# Mutations in an antibody Fv against an archaeal LexA repressor DNA-binding domain-containing protein

A lysine flanked by proline and asparagine distinguished the site on this archaeal LexA repressor DNA-binding domain-containing protein. Around it lay a largely helical surface with aromatic patches and further basic residues. All structures and outcomes described here were model predictions rather than experimental results.

Target sequence: MSRKLTEFQKKVYDFIKEHNEMIVSNVPKNMRGAIPSLKNAGLIETFRKPVTQWASKKKLFVKSINKKHP

Starting Fv: VH: QVQLQESGPGLVKPSETLSLTCTVSGGSISSSSNEWGWIRQPPGKGLEWIGSITSGGFTSYNPSLKSRVTISVDTSKNQFSLKMNSMTAADTAVYYCARYPEDDEDDENFDYYNRLDYWGQGTLVTVSS VL: QSALTQPPSVSGAPGQRVAISCTGSSAFIEDLFRAHWYQQLPRTAPKLLIYGNSNRASGVPDRFSGSQSGTSASLVITGLQPEDEADYFCQSLDINTLAEVFGTGTKVTVL

In silico complex, binder last:
């Protein structure tokens, strides 16, 4: 059972989906408030990975979850 | 310690375009998770947010100003800029640049990073005939 | 259009408590409402005092505190000092337009 998204949450979801995967620091700060609720709804996920394959430090990324769900 | 300094003309003729630059020192625009904003204040009045830009180049604008505002970043000069077309007397104000703080990599609470933690000293722009 | 309404002025004697309200128009939503507060001394740039409703910025004395109720926020100054005489602005996000909105501003006068 999924909760109906607010207009704000839809706008942020569409922004993330348009970029598929992006570093969180590039998500505008006025959009970040939706990340927890979109994660909880299973529409996006966050994860840590190196920016390049040889970088030792990991950064937080966000990506859309491509679910085909009627 | 990061410092911001506005520069540009103090006088603009009606109908012309304002161009302001904010120079960032003590840190790099391209190497931070900061976001950068422009705010103005007409003399004796309140603060009005103009817009903001991320390090990646994504912009957000005040809807009442959006049709005539462009914000851009120049990482090679460590600067970000404001252009505002079609200036009128109502646009006379002190213009500030300001910083949204860096992300804390260990903190996943995202809903108050839209605060402005450092401000430039401001530059008065007068629009006069 | 969204608005954040503040009283135009409040005043108090040294040592007293003053409170400044910041009331969101019907366009704000309680669950997403987060207020930030700025102090602007005469002829200076604004300085961040409080963020996320109640968190003090670095170096801000603990006589400044903030809180939220519904789509309203409050800044409280206890132990009022002469140097607290300034303009105070709240700020919050309009989640529909993604625009930052500043409050109408409150002048604090120390009597």
């Amino acid at each position: 059972m999924s909760r109906k998204l607010t207009e704000f949450q839809k706008k942020v979801y569409d922004f993330i989906k348009e970029h598929n995967e992006m570093i969180v620091s590039n998500v505008p700060k006025n959009m970040r408030g939706a990340i927890p609720s979109l994660k909880n709804a299973g529409l996006i996920e966050t994860f840590r990975k190196p920016v390049t394959q040889w970088a030792s430090k990991k950064k937080l990324f966000v990506k859309s979850i491509n679910k085909k769900h009627p | 310690q990061v410092q911001l300094q506005e520069s540009g003309p103090g006088l603009v003729k009606p109908s012309e375009t304002l161009s302001l630059t904010c120079t960032v020192s003590g840190g790099s625009i391209s190497s931070s998770s900061n976001e950068w904003g422009w705010i103005r204040q007409p003399p004796g009045k309140g603060l009005e947010w103009i817009g903001s830009i991320t390090s990646g180049g994504f912009t957000s604008y005040n809807p009442s100003l959006k049709s005539r505002v462009t914000i851009s970043v120049d990482t090679s000069k460590n600067q970000f800029s404001l252009k505002m077309n079609s200036m009128t007397a109502a646009d006379t104000a002190v213009y500030y640049c300001a910083r949204y703080p860096e992300d804390d990599e260990d903190d996943e609470n995202f809903d108050y990073y839209n605060r402005l933690d450092y401000w430039g000293q401001g530059t008065l722009v007068t629009v006069s005939s | 259009q969204s608005a954040l309404t503040q009283p135009p002025s409040v005043s108090g004697a040294p040592g007293q408590r003053v409170a400044i309200s910041c009331t969101g128009s019907s366009a704000f939503i309680e669950d997403l409402f987060r207020a930030h507060w700025y102090q602007q001394l005469p002829r200076t740039a604004p300085k961040l005092l409080i963020y996320g409703n109640s968190n003090r910025a670095s170096g801000v004395p603990d006589r400044f505190s903030g809180s939220q109720s519904g789509t309203s926020a409050s800044l409280v100054i206890t132990g009022l000092q002469p140097e607290d005489e300034a303009d105070y602005f709240c700020q919050s996000l309009d989640i529909n337009t993604l625009a930052e909105v500043f409050g109408t501003g409150t002048k604090v006068t120390v009597l």

Binder residues carry H: (heavy chain) or L: (light chain), target residues have no prefix, and numbering is sequential along each chain. In the starting model, the lysine, K29, met CDR-H1 and CDR-H3. CDR-H2 lay against F15, H19, P28 and N30, while the light chain reached F8, K11, N30 and M31.

## H:T54→I and L:L93→Y

H:T54 in CDR-H2 rested on P28, and L:L93 in CDR-L3 on N30. Applied to the starting design, isoleucine and tyrosine at these positions were predicted to disfavor binding, and neither was kept. The mutant could not be placed reliably on the target. Either larger side chain may have caused crowding.

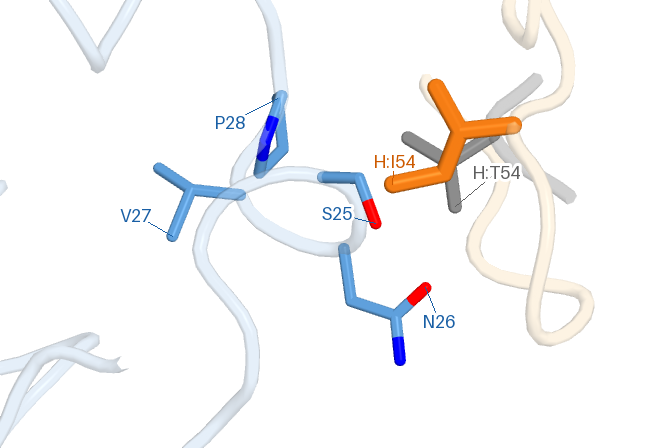
H:T54→I beside S25, N26, V27 and P28, with the old side chain in gray, the new one in orange and target residues in blue. Each close-up shows one of several predicted models, with close polar atoms joined by dashes; the discussion ignores those that don't recur across predictions.

## H:T54→R

The same threonine over P28 was changed alone to arginine. The prediction classed this mutation as affinity-reducing, and threonine stayed. No dependable pose emerged, but both replacements were consistent with limited room beside the proline.

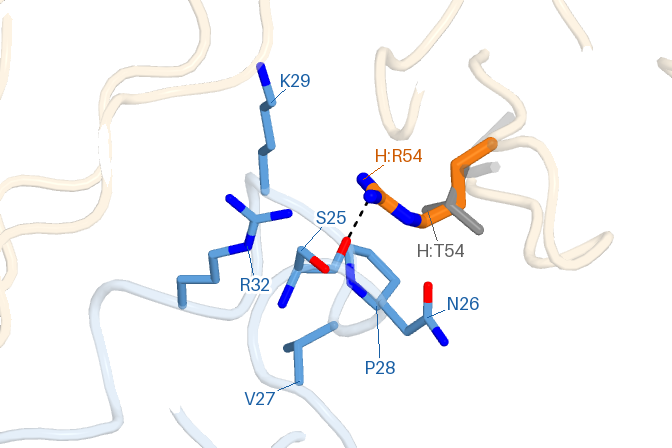
H:T54→R with target residues S25 to K29 and R32.

## H:E108→T and H:D111→Y

This mutant removed two CDR-H3 acids. H:E108 had formed salt bridges with K39 and R48 and touched L60, whereas H:D111 only grazed G33. The pair had little effect on predicted binding and was not carried forward.

H:T108 made no lasting contact, while H:Y111 settled against G33 and P36. Elsewhere, H:Y113 reached R32, and the H:S33 backbone lost its hydrogen bond to K29. New aromatic packing may have offset the lost charge pairs.

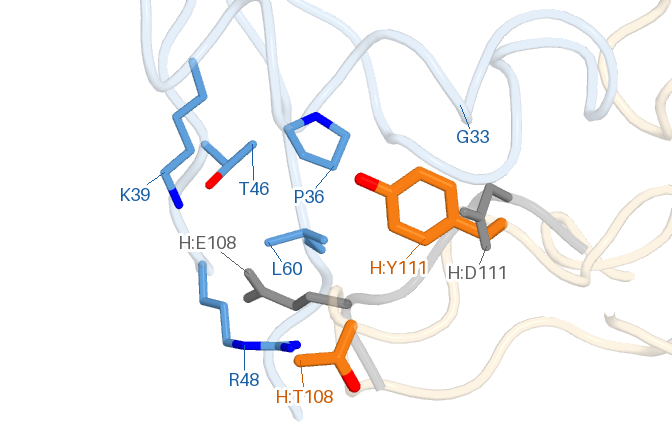
H:E108→T and H:D111→Y near G33, P36, K39, R48 and L60.

## H:S60→T and H:F110→Y

H:S60 in CDR-H2, which hydrogen-bonded to N30, received a methyl group. H:F110 in CDR-H3, which lay against V24, R32, I35 and L60, received a hydroxyl. In a word, predicted binding was better, and this mutant became the best design so far.

H:T60 kept the hydrogen bond and added packing against P28 and N30. H:Y110 exchanged L60 for P36, and H:T54 gained a hydrogen bond to N26. The methyl plausibly filled a small gap, although neither mutation was tested alone.

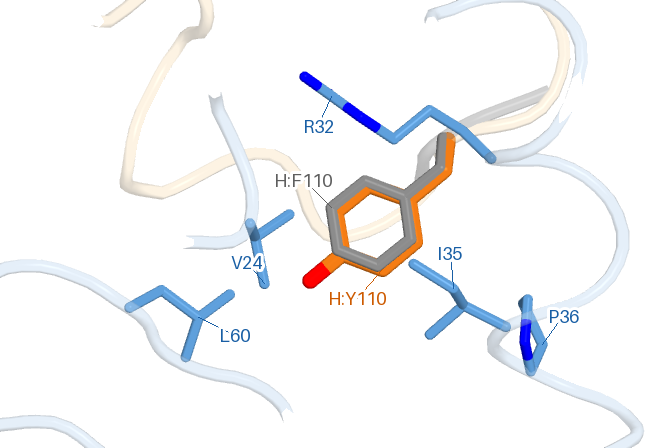
H:F110→Y among V24, R32, I35, P36 and L60.

## H:S32→D and H:F58→W

H:S32 in CDR-H1 hydrogen-bonded to S25 through its backbone, and H:F58 in CDR-H2 nestled among F15, H19, M22 and N26. With aspartate and tryptophan in their places, computed affinity fell below that of the best design so far, which was retained. The binding geometry was uncertain. The indole may have been too bulky, or the new charge poorly accommodated.

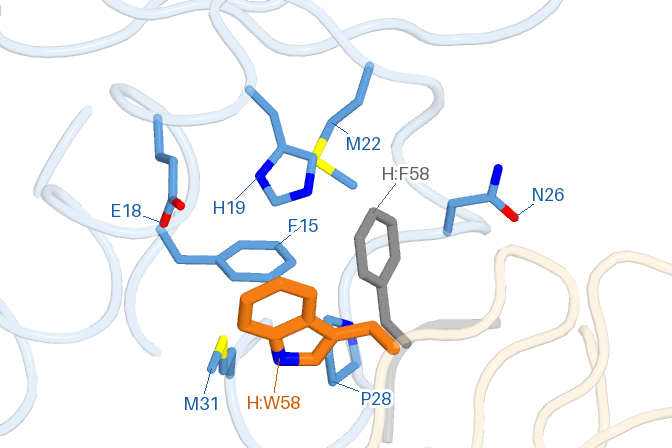
H:F58→W beside F15, H19, M22 and N26.

## H:T60→K

Lysine replaced H:T60, which touched P28 and hydrogen-bonded to N30. In the best design so far, this mutation was predicted to disfavor binding strongly, and it was discarded. No credible pose was obtained. A long, charged side chain probably could not reproduce the close fit of a short hydroxyl-bearing one.

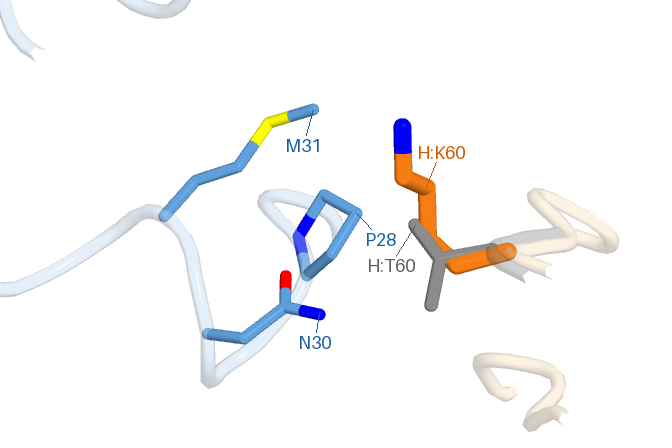
H:T60→K with P28, N30 and M31.

## H:E105→A and H:Y110→I

In CDR-H3, H:E105 paired with K59 and hydrogen-bonded through its backbone to R48, while H:Y110 covered V24, R32, I35 and P36. Changing them to alanine and isoleucine was modelled as affinity-reducing, and both were dropped.

The Fv shifted, with H:A105 touching V24 and H:I110 trading P36 for L60. H:F58 gained P28 and M31, and H:Y112 gained R32, but the hydrogen bonds from H:T54 to N26 and from H:S33 to K29 disappeared. Removing the ring may have unsettled the loop, though the alanine could also have contributed.

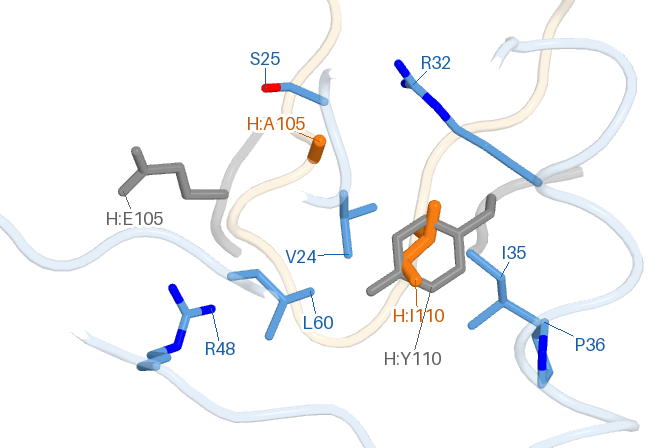
H:E105→A and H:Y110→I near V24, R32, I35, P36, R48 and L60.

## H:E105→I

H:E105, the partner of K59 and R48, was next changed alone to isoleucine. This had no appreciable effect on expected binding, so glutamate remained.

H:I105 lost the salt bridge but preserved the backbone bond to R48 and leaned on V24 and S25. H:F58 added P28 and L:L98 added packing against N30, while H:S33 lost its bond to K29. The charge at H:105 therefore appeared replaceable, at least when other contacts formed.

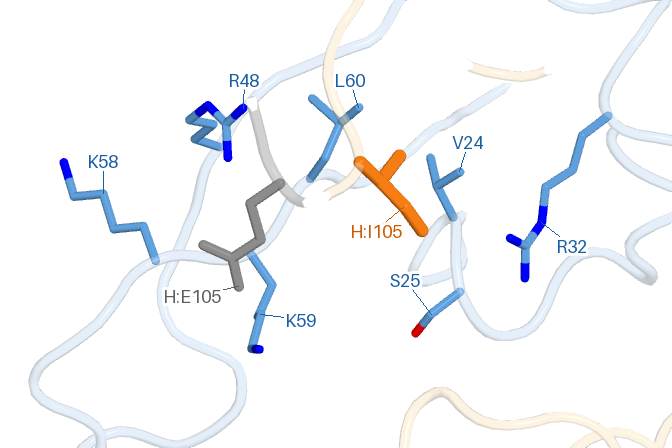
H:E105→I with V24, S25, R48 and K59.

## H:E35→Y

Tyrosine replaced H:E35 in CDR-H1, which lay against P28 and K29 and hydrogen-bonded to the K29 backbone. Put briefly, predicted binding was far worse, and the mutant was set aside. It had no trustworthy pose. The ring likely crowded this spot and could not substitute for the carboxylate's hold on the main chain.

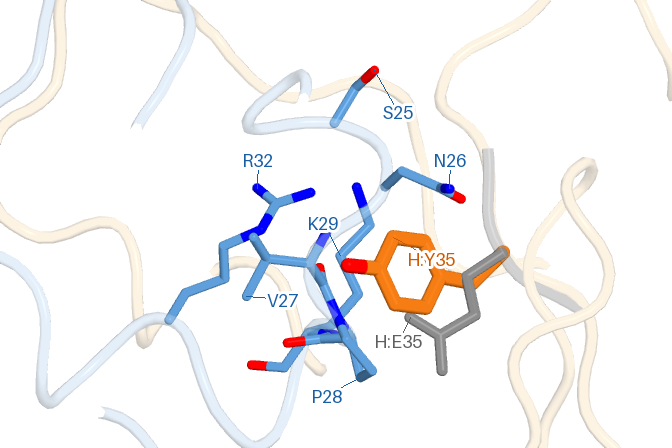
H:E35→Y, overlaid on the earlier design's pose, beside V27, P28, K29 and R32.

## L:I95→T

L:I95 in CDR-L3, which rested against F8, became the smaller, more polar threonine. Computed affinity improved over the best design so far, and the mutation was adopted.

L:T95 still touched F8, and L:E30 now did too. Farther away, H:D106 formed a salt bridge with R48 and H:E108 met L60. A smaller side chain may have let the light chain settle more closely around F8.

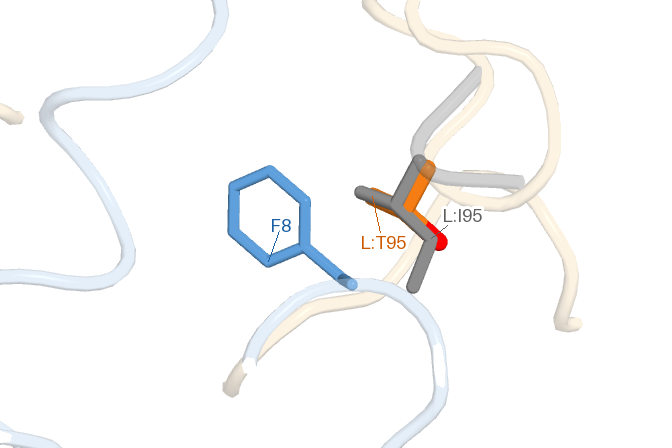
L:I95→T next to F8.

## H:E105→D

In the updated model, H:E105 held only its backbone hydrogen bond to R48. Shortening it to aspartate was predicted to be binding-neutral, and the mutation was not retained. H:D105 kept that bond and formed a salt bridge with K59. As with isoleucine, the result suggested that pairing with K59 from here mattered little.

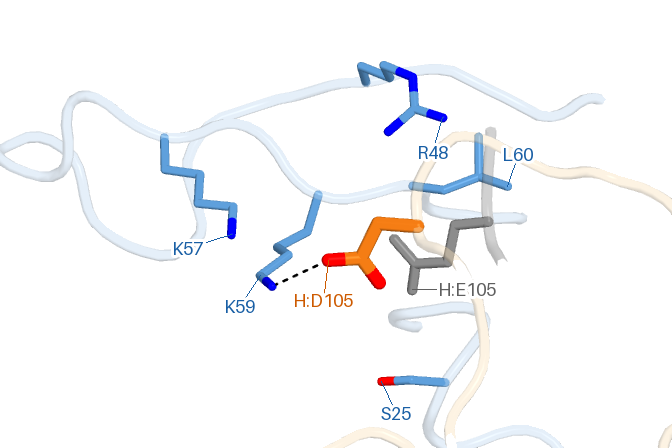
H:E105→D with S25, R48, K59 and L60.

## L:T97→Y

L:T97 in CDR-L3 only brushed K11. Its replacement by tyrosine was computed to be affinity-neutral, leaving the best design so far unchanged. The ring found no stable partner, and L:E30 lost contact with F8. This position probably lay too near the rim to contribute much.

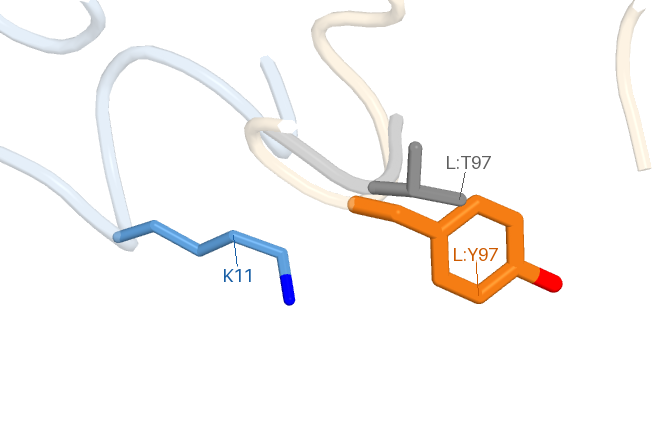
L:T97→Y near K11.

## L:T95→V

Valine exchanged the hydroxyl of L:T95, beside F8, for a methyl. Modelled binding was essentially unaffected, and threonine was kept. L:V95 also contacted F8. Because these similarly shaped residues performed alike, the earlier gain over isoleucine likely reflected size more than polarity.

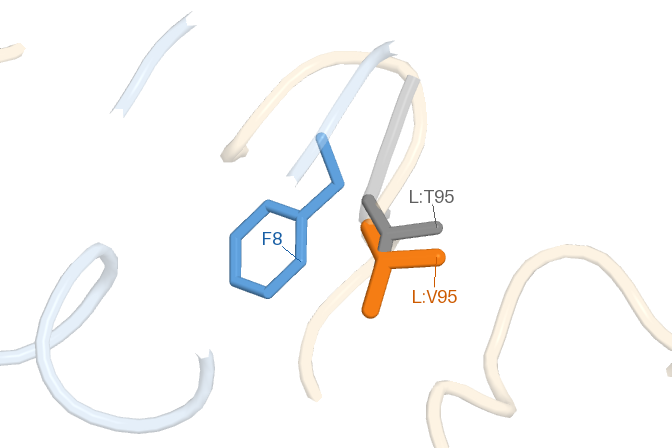
L:T95→V next to F8.

## H:E35→L and L:E30→D

Leucine replaced H:E35, which touched K29 and bonded to its backbone. Aspartate replaced L:E30 in CDR-L1, which touched F8 and hydrogen-bonded to Q9. In short, the prediction was much worse, and the pair was rejected.

No reliable complex was modelled. The light-chain effect could not be separated, but both replacements of H:E35 accompanied large losses, suggesting that its hydrogen bond was important.

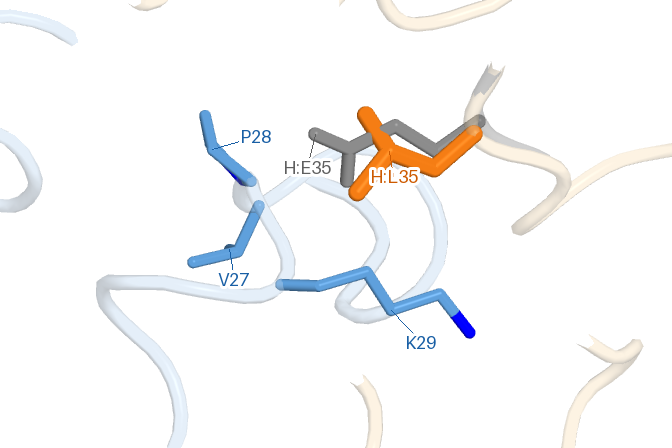
H:E35→L, overlaid on the earlier design's pose, with V27, P28 and K29.

## H:T60→D and H:N114→D

Aspartates replaced H:T60, at P28 and N30, and H:N114 in CDR-H3, which scarcely reached K29. Predicted affinity dropped sharply relative to the best design so far, and neither was kept.

Without a well-defined pose, contacts could not explain the loss. H:D114 may have contributed, but the earlier lysine result suggested that H:60 tolerated charge of either sign poorly.

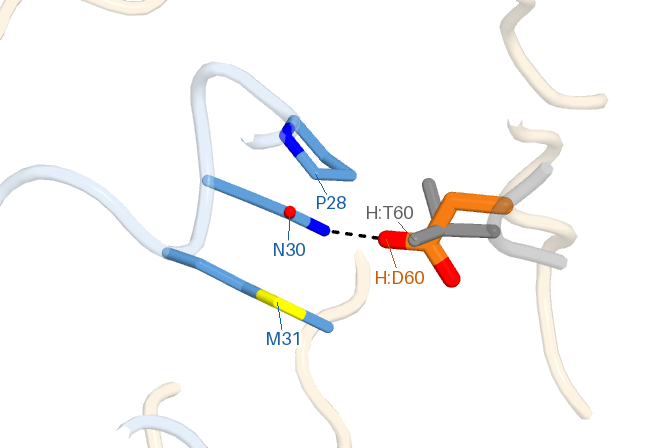
H:T60→D with P28, N30 and M31.

## H:D111→F

H:D111 in CDR-H3 had no persistent target contact at this stage. Introduced into the best design so far, phenylalanine was predicted to favor binding, and it was adopted.

H:F111 lay against R32, I35, P36 and L60, and its backbone hydrogen-bonded to that of G33. Nearby acids rearranged: H:E102 paired with K59, and H:E105 touched L60 and exchanged its backbone bond to R48 for a salt bridge. The bridges from H:D103 to R32 and from H:E108 to K39 were lost.

Covering this largely nonpolar patch probably outweighed those losses. Tyrosine had reached the same area without a net gain, perhaps because of its hydroxyl or the accompanying H:E108→T.

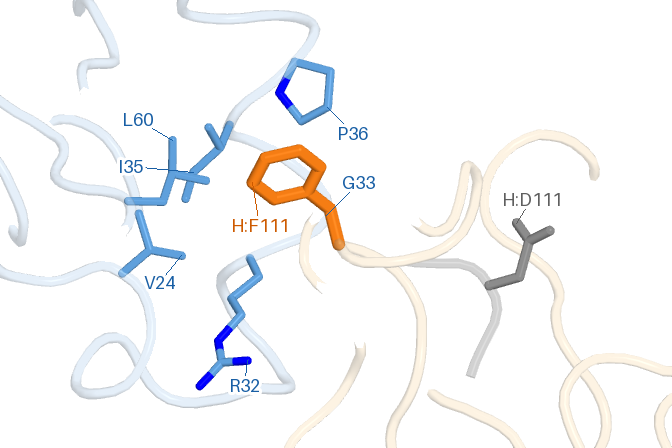
H:D111→F, with the earlier binder overlaid on the new pose, among R32, G33, I35, P36 and L60.

## The resulting Fv

The best design overall combined H:S60→T, H:F110→Y, H:D111→F and L:I95→T. It was predicted to bind far better than the starting Fv, through a confidently modelled interface.

Final Fv: VH: QVQLQESGPGLVKPSETLSLTCTVSGGSISSSSNEWGWIRQPPGKGLEWIGSITSGGFTTYNPSLKSRVTISVDTSKNQFSLKMNSMTAADTAVYYCARYPEDDEDDENYFYYNRLDYWGQGTLVTVSS VL: QSALTQPPSVSGAPGQRVAISCTGSSAFIEDLFRAHWYQQLPRTAPKLLIYGNSNRASGVPDRFSGSQSGTSASLVITGLQPEDEADYFCQSLDTNTLAEVFGTGTKVTVL

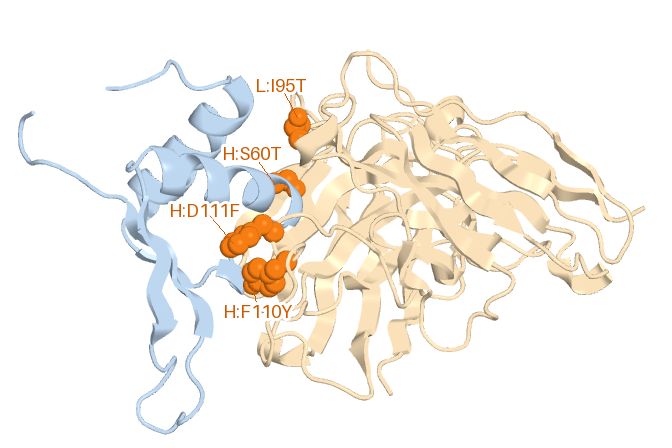
The final complex, with the target in pale blue, the binder in pale orange and side chains that differ from the start as orange spheres.

## What the predictions favored

The predictions favored a close polar fit around P28, K29 and N30. Glutamate at H:35 held the K29 backbone, while H:Y100, H:P101 and H:D103 surrounded that lysine. Small hydroxyl-bearing residues suited H:54 and H:60.

Aromatic residues covered the flanking patches: phenylalanine at H:58 against F15, H19 and M22, a ring at H:110 over V24, and phenylalanine at H:111 against I35, P36 and L60. Beside F8, threonine or valine suited L:95, with L:L32 and L:L98 adding nonpolar contact. CDR-H3 acids complemented R48 and K59, although individual salt bridges appeared exchangeable, and H:105 and L:97 tolerated the single mutations tried.

The predictions argued against replacing H:E35, enlarging H:54 or placing a charge at H:60. Less certainly, because only paired mutations were tested, they also discouraged tryptophan at H:58 and loss of the ring at H:110.